# Mutating a minibinder against NADH-quinone oxidoreductase subunit E

The starting design was a helical minibinder of 71 residues that laid its second and third helices against NADH-quinone oxidoreductase subunit E from Eubacteriales. The target sequence may represent just one domain of that protein. However plausible they seem, all the structures and binding effects described here were computed, not measured.

Target sequence: MSEQERQTEEILSYYSTQKDRAEQSVIVQMLQELKEVNAVLTEELKSRAAQATGVSLSFIDLLIRTYPSLKKSACAHEITVCSGERCGRKKGAELIAQIRKELQIGKNNISCDGKYYLKVQNCLKQCRTSPNFMIDKKIYKNVRPEDIHSIFSQYGKK

Starting design: SELDEVYEALYEAAEILKASGRYDSLEGRHLQDLMRNITAVRKAGENADPEEYRFLVRAGERFLRRFRRNQ

Folding the sequences together gives this model.
Amino acid sequence: MSEQERQTEEILSYYSTQKDRAEQSVIVQMLQELKEVNAVLTEELKSRAAQATGVSLSFIDLLIRTYPSLKKSACAHEITVCSGERCGRKKGAELIAQIRKELQIGKNNISCDGKYYLKVQNCLKQCRTSPNFMIDKKIYKNVRPEDIHSIFSQYGKK
Amino acid sequence: SELDEVYEALYEAAEILKASGRYDSLEGRHLQDLMRNITAVRKAGENADPEEYRFLVRAGERFLRRFRRNQ
Repeated sequence: MSEQERQTEEILSYYSTQKDRAEQSVIVQMLQELKEVNAVLTEELKSRAAQATGVSLSFIDLLIRTYPSLKKSACAHEITVCSGERCGRKKGAELIAQIRKELQIGKNNISCDGKYYLKVQNCLKQCRTSPNFMIDKKIYKNVRPEDIHSIFSQYGKK
Repeated sequence: SELDEVYEALYEAAEILKASGRYDSLEGRHLQDLMRNITAVRKAGENADPEEYRFLVRAGERFLRRFRRNQ
């Protein structure tokens, strides 16, 4: 069991035993703790949080929408990749797979070093330059497989 | 002890929150809950639950990491 999962279980177990576990402020404390360990509140984490506190998943979602500190990922960088689904260009899936491999991005869409969160969108309005993706605010156009390692090596130097 | 070091750092964070008018915020309430729970563990001494001791050290450290990042 990873250190990340060990701490996640410690948080869920501790809060599940609290008398006031269903109180809004207590749930927000737990969610902040889970985010600190996991960088992002995934659907799996939200479901486990609902079970630990006895509230509905929809109430967890409401709290996340209500508190700005819970909305955004704790990752240093956000990668946005166009799926190509809306524009009919299918090379987006290949690009997503290559980025996942390069950064060892798991099912939680976080790179193994915790620095990157992968976000897939239907369209970046840059179909002429597909495949493309963004890191934070910078767009990379006409991306080839051999470009991926170079792009992320250069970015990691900052 | 580790718990004492964490408590002292949390105390310093509490003074910063008071000075900036944020002590009654959600962040401030979380800090106060941590300090209260740590105080209870310190009073229990040798009777303290080792798992609760360890959890509170880690929870305090997580709070401080978030707090320092956001200053």

On the binder's second helix, L26 rested against target V28 and Y67, and H30 against target Q29 and E33. Binder D33 and N37 made hydrogen bonds to target Q29 and Y14, respectively.

On the third helix, F55 lay across target E10, I11 and Y14. A row of binder arginines formed salt bridges with target glutamates: R58 with E10, R62 and R66 with E33, and R65 and R69 with E36.

Each trial mutated the template, meaning the best design up to that point, and was judged against it. The starting design was the first template.

## Trial 1: H30E and R36K

The H30E/R36K variant was predicted to bind the target far worse, and the template stayed as it was. Binder H30 had sat against target Q29 and E33, while R36 had no lasting contact. The variant could not be placed reliably on the target, so its contacts were unknown. A glutamate beside target E33 would invite charge repulsion, but this trial alone could not separate the two mutations.

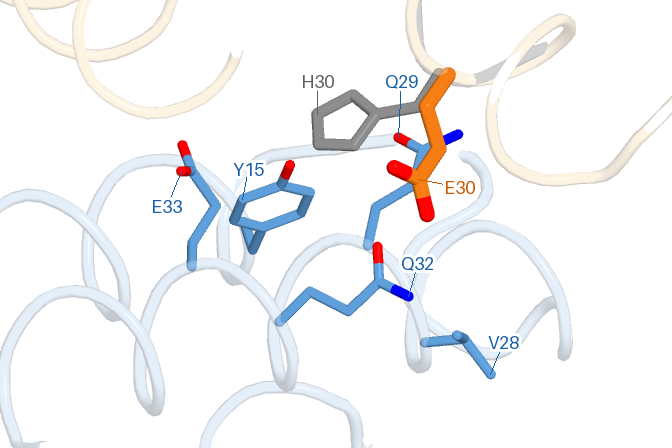
H30E near target Y15, Q29 and E33, with the variant laid onto the earlier pose and the old side chain in gray, the new one in orange and target residues in blue. Only one of the repeated predictions is pictured each time, with dashes for its possible hydrogen bonds; the text follows the consensus of the predictions, so the two can differ.

## Trial 2: D24R and R58L

The D24R/R58L variant was a keeper, with better predicted binding, and became the template. Binder position 24, in a loop, made no steady contact as either aspartate or arginine. On the third helix, R58L traded a salt bridge with target E10 for a light brush against Q7 and E10. These contacts did not explain the gain, and neither mutation could be credited alone.

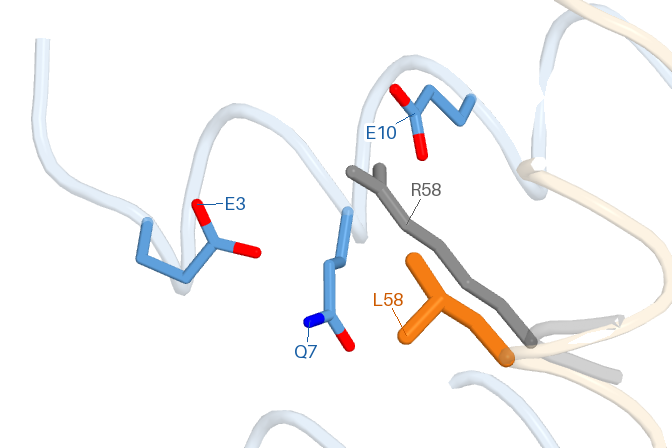
R58L beside target E3, Q7 and E10.

## Trial 3: R24E

According to the structural model, R24E decreased binding, so the binder kept its arginine. Neither side chain held on to the target. Charges act over a distance, however, and this face of the target was rich in acidic residues. A reasonable inference was that it preferred a positive loop to a negative one, which would also fit the previous trial.

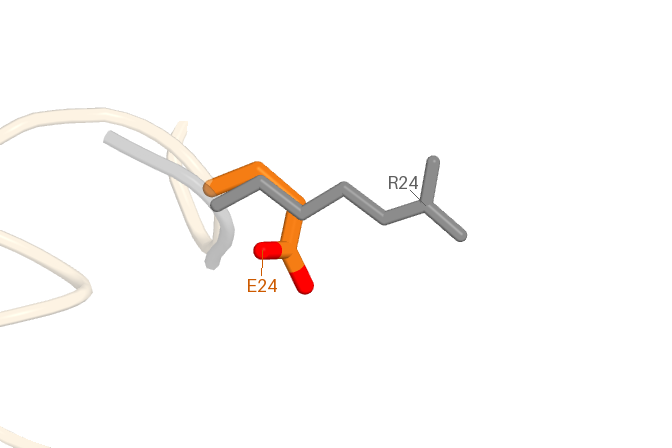
R24E, with no target residue close enough to be drawn.

## Trial 4: R66L

Compared with the template, R66L was predicted to reduce affinity sharply and was set aside. Binder R66 had reached from the third helix to form a salt bridge with target E33 while lying against Q32 and E36. With leucine, no dependable binding position emerged. A shorter, nonpolar side chain was probably a poor match for such polar surroundings.

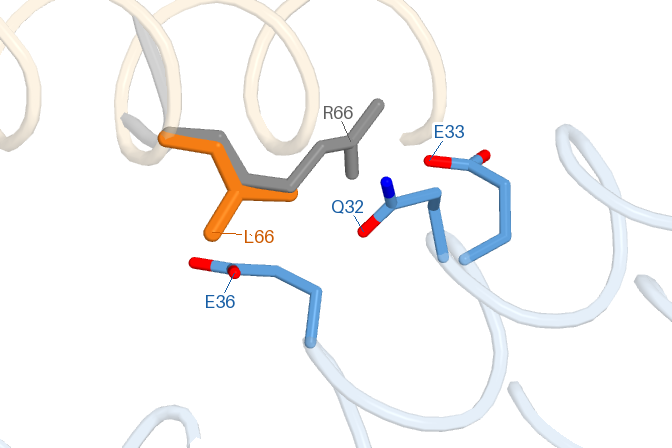
R66L near target Q32, E33 and E36, with the variant laid onto the earlier pose.

## Trial 5: R69K

For R69K, the computed call was that binding went far down, and the template was unchanged. Binder R69, near the end of the third helix, had formed a salt bridge with target E36. Lysine kept the charge, yet the variant's placement became uncertain. Arginine reaches farther, and its flat guanidinium group can engage both oxygens of a carboxylate, so geometry may have mattered as well as charge.

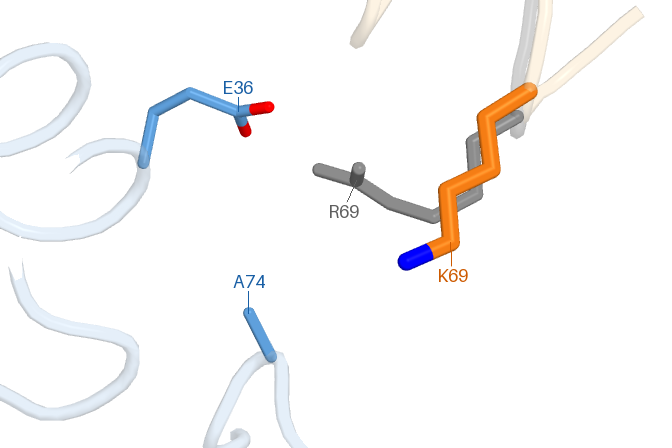
R69K near target E36 and A74.

## Trial 6: H30E

If H30E were made alone, binding would probably be severely compromised, so the histidine stayed. In this template, binder H30 rested against target Q29, and replacing it again left the binder without a credible position. H30E was therefore enough to cause a large predicted loss without R36K. The likely reasons were the missing ring and a new negative charge near target E33.

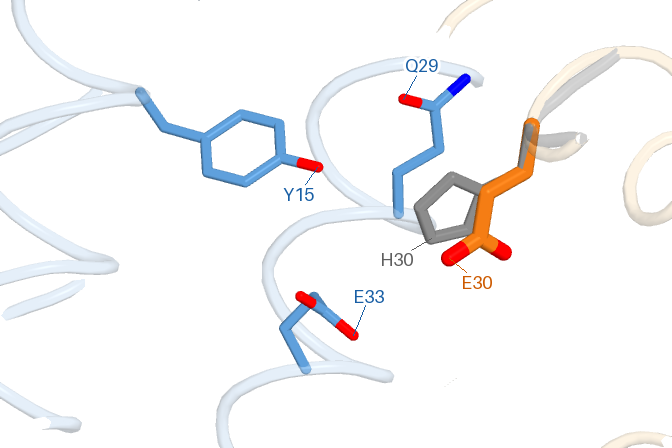
H30E near target Y15, Q29 and E33, with the variant laid onto the earlier pose.

## Trial 7: R65N and R69H

The R65N/R69H variant was expected to bind far worse and was not carried forward. Both binder arginines had formed salt bridges with target E36, and the variant had no trustworthy fit to the target. Asparagine is neutral, histidine is mostly neutral, and both are shorter than arginine. Together they probably left E36 without these charged partners, although each mutation's share was unknown.

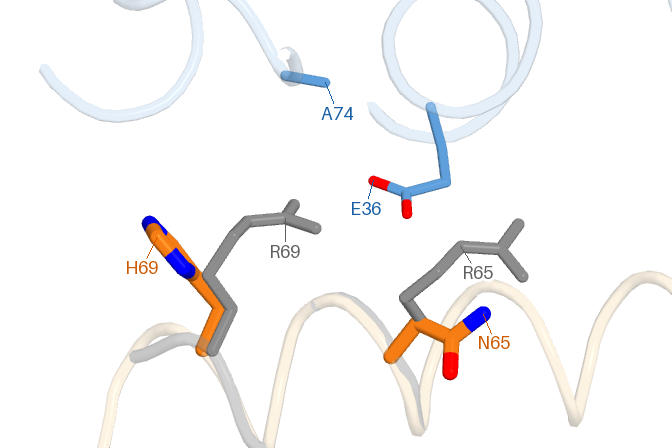
R65N and R69H near target E36 and A74, with the variant laid onto the earlier pose.

## Trial 8: N37K

N37K was one to keep: it bound better in the prediction and joined D24R and R58L in the template. On the binder's second helix, N37 had made a hydrogen bond to target Y14. Lysine kept a hydrogen bond there and also lay against the tyrosine.

Lysine has a flexible hydrocarbon stem and a polar tip, so it can cover an aromatic surface while donating a hydrogen bond. That added contact may have outweighed the hydrogen bond lost between binder D33 and target Q29.

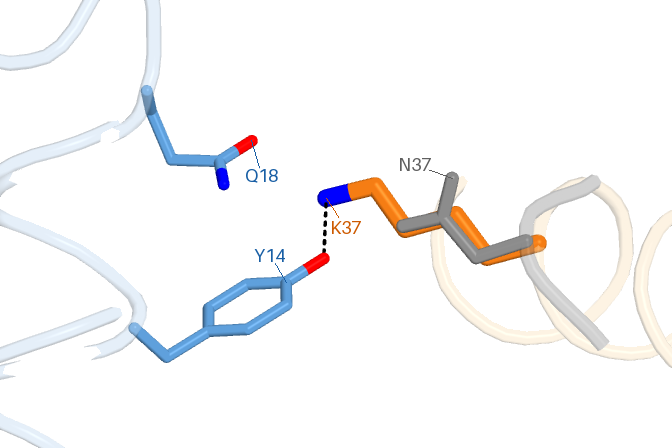
N37K beside target Y14 and Q18.

## Trial 9: D33E and R54H

In the model, D33E with R54H decreased binding, and neither was retained. Binder D33 had only grazed target Q29, and the longer glutamate found no steady partner. Binder R54 had formed salt bridges with target E3 and E10, despite the like charge of target R6 nearby. Histidine merely brushed E10.

Elsewhere, binder K37 gained a hydrogen bond to target Q18, while H30 lost contact with target E33. The missing salt bridges offered a plausible explanation, but the pairing left it unproven.

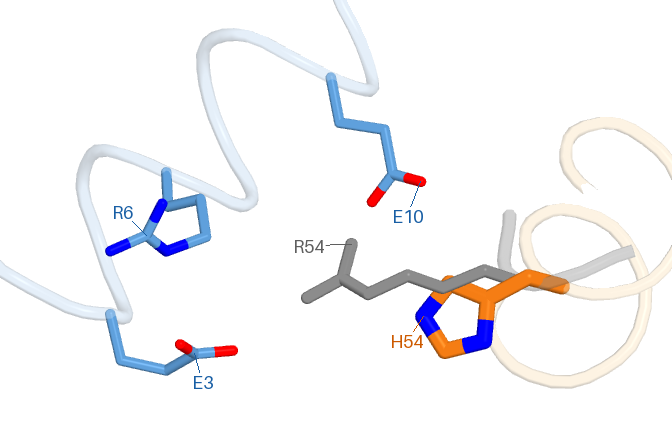
R54H beside target E3, R6 and E10.

## Trial 10: D33N and R54I

Relative to the template, D33N with R54I was predicted to reduce affinity greatly, so both were discarded. The binder's new N33 lay against target Q29 and made a hydrogen bond to it, but I54 had no steady contact to replace the salt bridges with target E3 and E10. Binder F55 also lost its contact with target E10, and both L58 and R62 lost theirs with target Q7.

A new hydrogen bond thus did not guarantee a better design. This trial and the last both pointed to R54, though each also changed binder position 33.

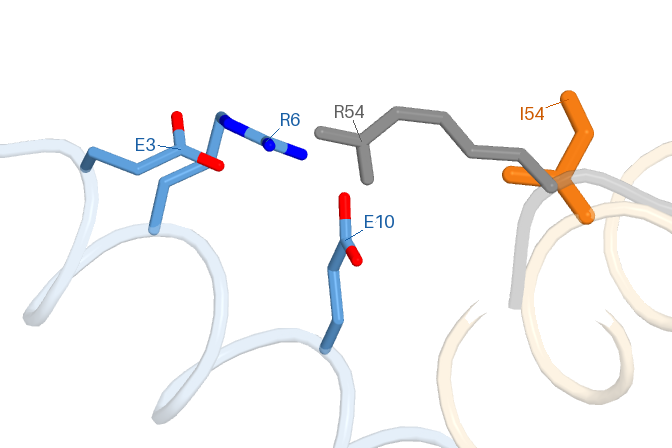
R54I beside target E3, R6 and E10.

## Trial 11: R29K

The call for R29K was that predicted binding stayed roughly flat, and the template kept R29. This arginine on the binder's second helix had no persistent contact, and lysine only skimmed target Q29. The same substitution had been costly at position 69, where there was a salt bridge to disturb. Here it preserved the charge and apparently had little else to change.

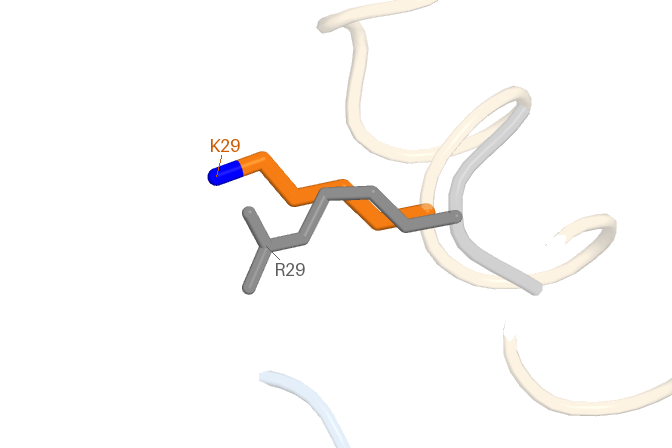
R29K, with no target residue near enough to appear.

## Trial 12: L58R

Were L58R made, binding would probably be almost untouched, and the leucine remained. Restoring the binder's original arginine exchanged a contact with target Q7 for the salt bridge with E10. Meanwhile, binder R54 lost its salt bridge with target E3, R62 its hydrogen bond to target Q7, and R69 its contact with target A74.

The gains and losses may have cancelled. The result also suggested that D24R had driven the improvement in trial 2, although the template had since acquired N37K.

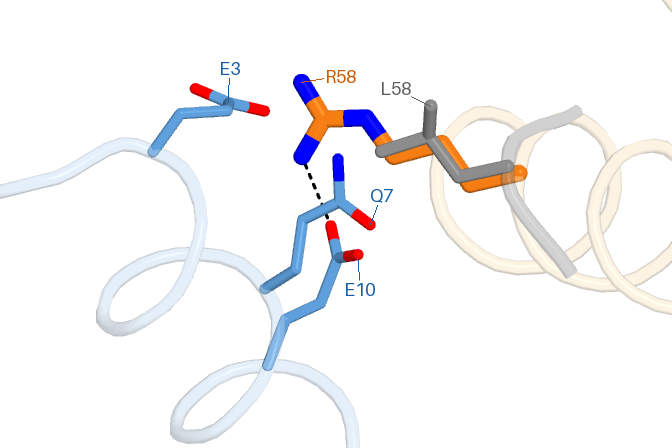
L58R beside target E3, Q7 and E10.

## Trial 13: F55M

The F55M variant bound far worse in the prediction and was passed over. Binder F55 had covered target E10, I11 and Y14, and with methionine the binder's position was unresolved. Since methionine is also hydrophobic, that property alone was evidently insufficient. Its flexible, unbranched chain may have offered too little defined shape for this patch.

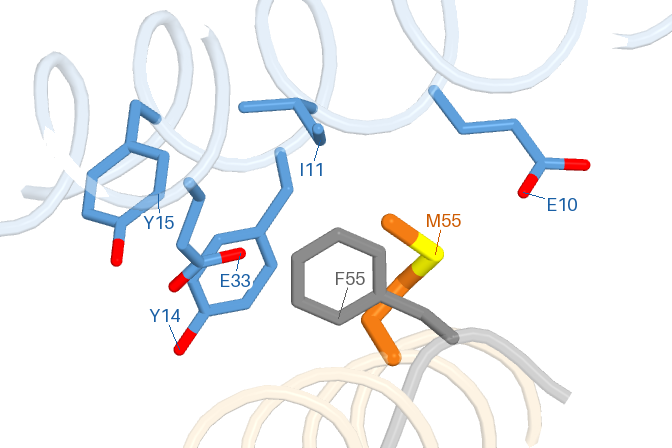
F55M near target E10, I11 and Y14.

## Trial 14: F55D and R66K

The F55D/R66K variant was one to drop, with far weaker predicted binding. In the template, binder F55 lay on target E10, I11 and Y14, and R66 against target Q32. No convincing arrangement was found for the variant. Aspartate would put a negative charge next to E10 and leave hydrophobic surface poorly covered, while lysine would alter the reach of position 66. Either could have contributed.

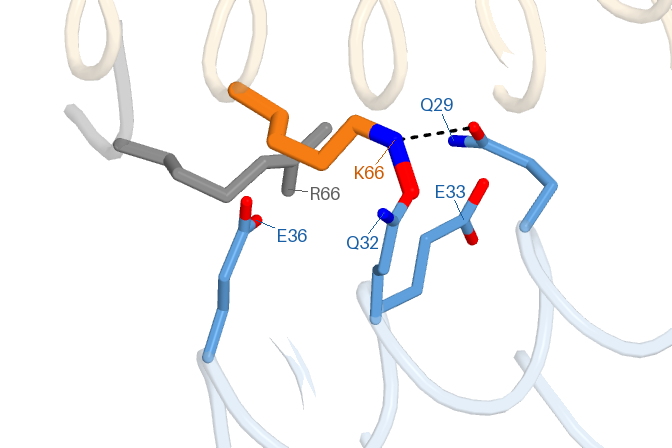
R66K near target Q32, E33 and E36.

## Trial 15: D33Y and R66E

According to the model, D33Y with R66E greatly decreased binding, and the template stood. The binder adopted a different pose. Whereas D33 had grazed target Q29, the tyrosine lay against target I11, E33 and V37. Binder position 66 left target Q32 and, as glutamate, sat near the like charge of target D20.

The tyrosine's new contacts therefore belonged to another arrangement altogether. Its bulk, the charge reversal, or both may have disfavored the original one.

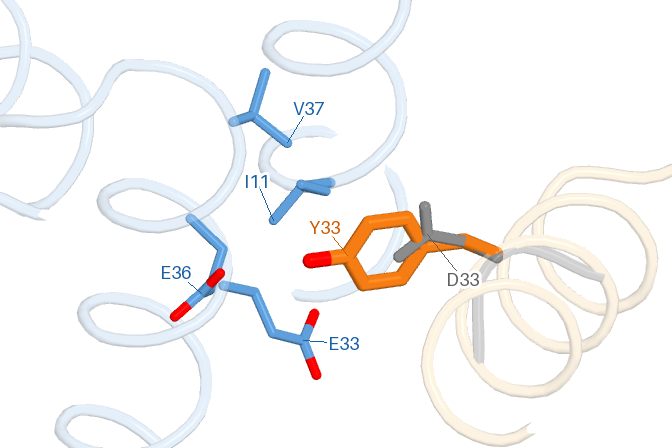
D33Y near target I11, E33 and V37, with the old binder laid onto the new pose.

## Trial 16: R65T

Against the template, R65T was predicted to reduce affinity and was not kept. Binder R65 had lain along target E36 and formed a salt bridge with it, whereas the short, neutral threonine hardly reached it. Binder L58 also lost contact with target Q7, and R69 with target A74. Losing the salt bridge may have loosened the third helix along its length.

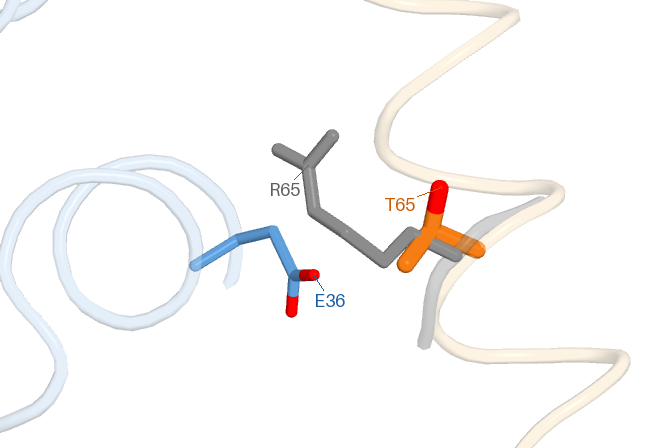
R65T beside target E36.

## Trial 17: Q32R and F55L

For Q32R with F55L, the computed call was that binding went up, and both entered the template. Binder position 32 had no steady contact before or after. Where F55 had spanned target E10, I11 and Y14, leucine rested on Y14 alone, and the pose shifted.

Binder R29 and D33 gained hydrogen bonds to target S25 and Q29, respectively, and R36 gained a salt bridge with target D20. In exchange, binder L26 left target S25 and V28, and K37 lost its hydrogen bond to target Y14.

The compact, branched leucine may have let the helices settle differently, and R32 added positive charge that could suit an acidic target. Neither mutation was tested alone.

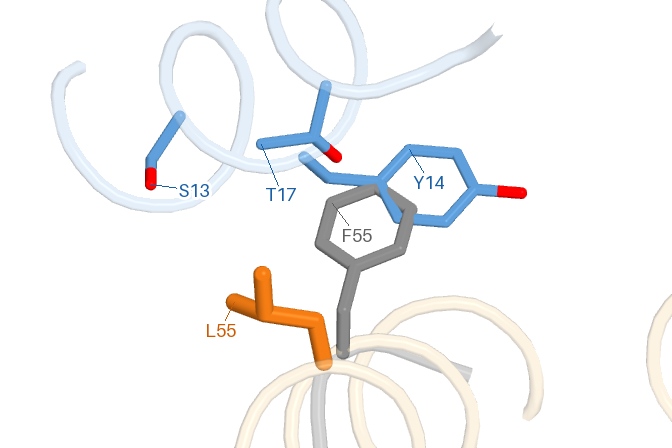
F55L near target S13, Y14 and T17, with the old binder laid onto the new pose.

## Trial 18: K37R

If K37R were made, binding would probably be badly compromised, so the lysine stayed. In the shifted pose, binder K37 lay against target Q18, made a hydrogen bond to it and formed a salt bridge with target D20. With arginine, the binder could not be positioned with any certainty. The charge was unchanged, so the broader guanidinium group may have fitted poorly where lysine's small tip had sat.

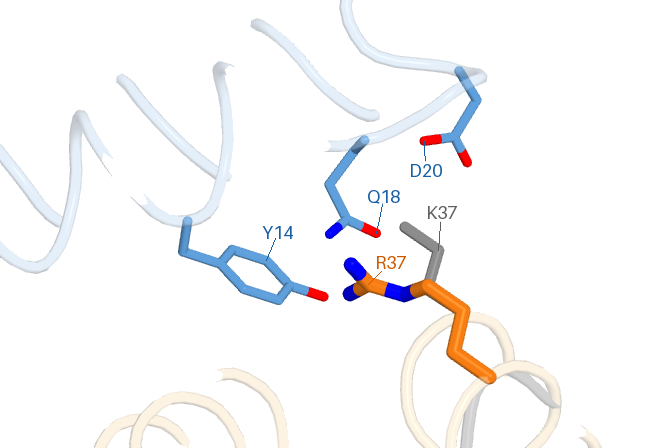
K37R near target Y14, Q18 and D20, with the variant laid onto the earlier pose.

## The final design

The best design was the template from trial 17, carrying D24R, Q32R, N37K, F55L and R58L. It was predicted to bind far better than the starting design, and its interface was modelled with confidence.

Final design: SELDEVYEALYEAAEILKASGRYRSLEGRHLRDLMRKITAVRKAGENADPEEYRLLVLAGERFLRRFRRNQ

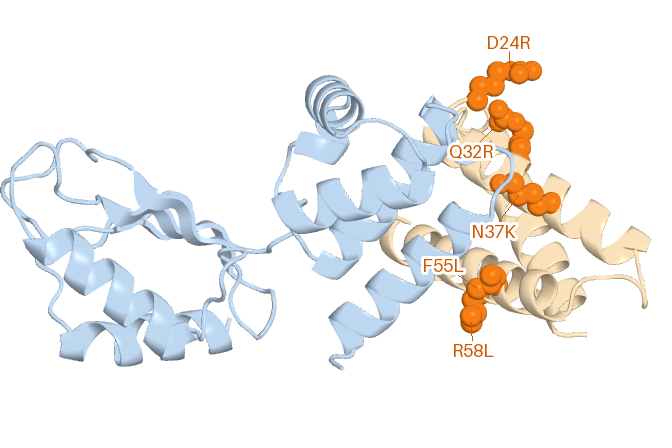
The whole final complex, with the target in pale blue, the binder in pale orange and the side chains that differ from the start as orange spheres.

## What this target wanted from a binder

The predictions favored positive side chains facing the target's acidic residues. On the binder's third helix, R62 ended up paired with target E10 and E33, R69 was paired with E36, and R66 lay against E36. Arginine was also preferred at binder position 65, and possibly at 54, although neither held a steady contact in the final pose. Binder position 58 accepted leucine or arginine.

Target Y14 provided a hydrophobic seat, finally covered by binder L55, L56 and A59. Position 55 appeared to need a nonpolar side chain of suitable shape: phenylalanine served, as did leucine alongside Q32R, but methionine did not.

On the second helix, the predictions favored H30, which made a hydrogen bond to target Y15 and lay against Q29 and E33, and K37, which engaged target Q18 and D20. Binder L26, R29, D33 and R36 supported them through target Y67, S25, Q29 and D20, respectively.

The models argued against glutamate at binder positions 24 and 30, and against short, neutral replacements for the arginines near target E36. They also warned against treating lysine and arginine as interchangeable, favoring arginine at binder position 69 and lysine at 37.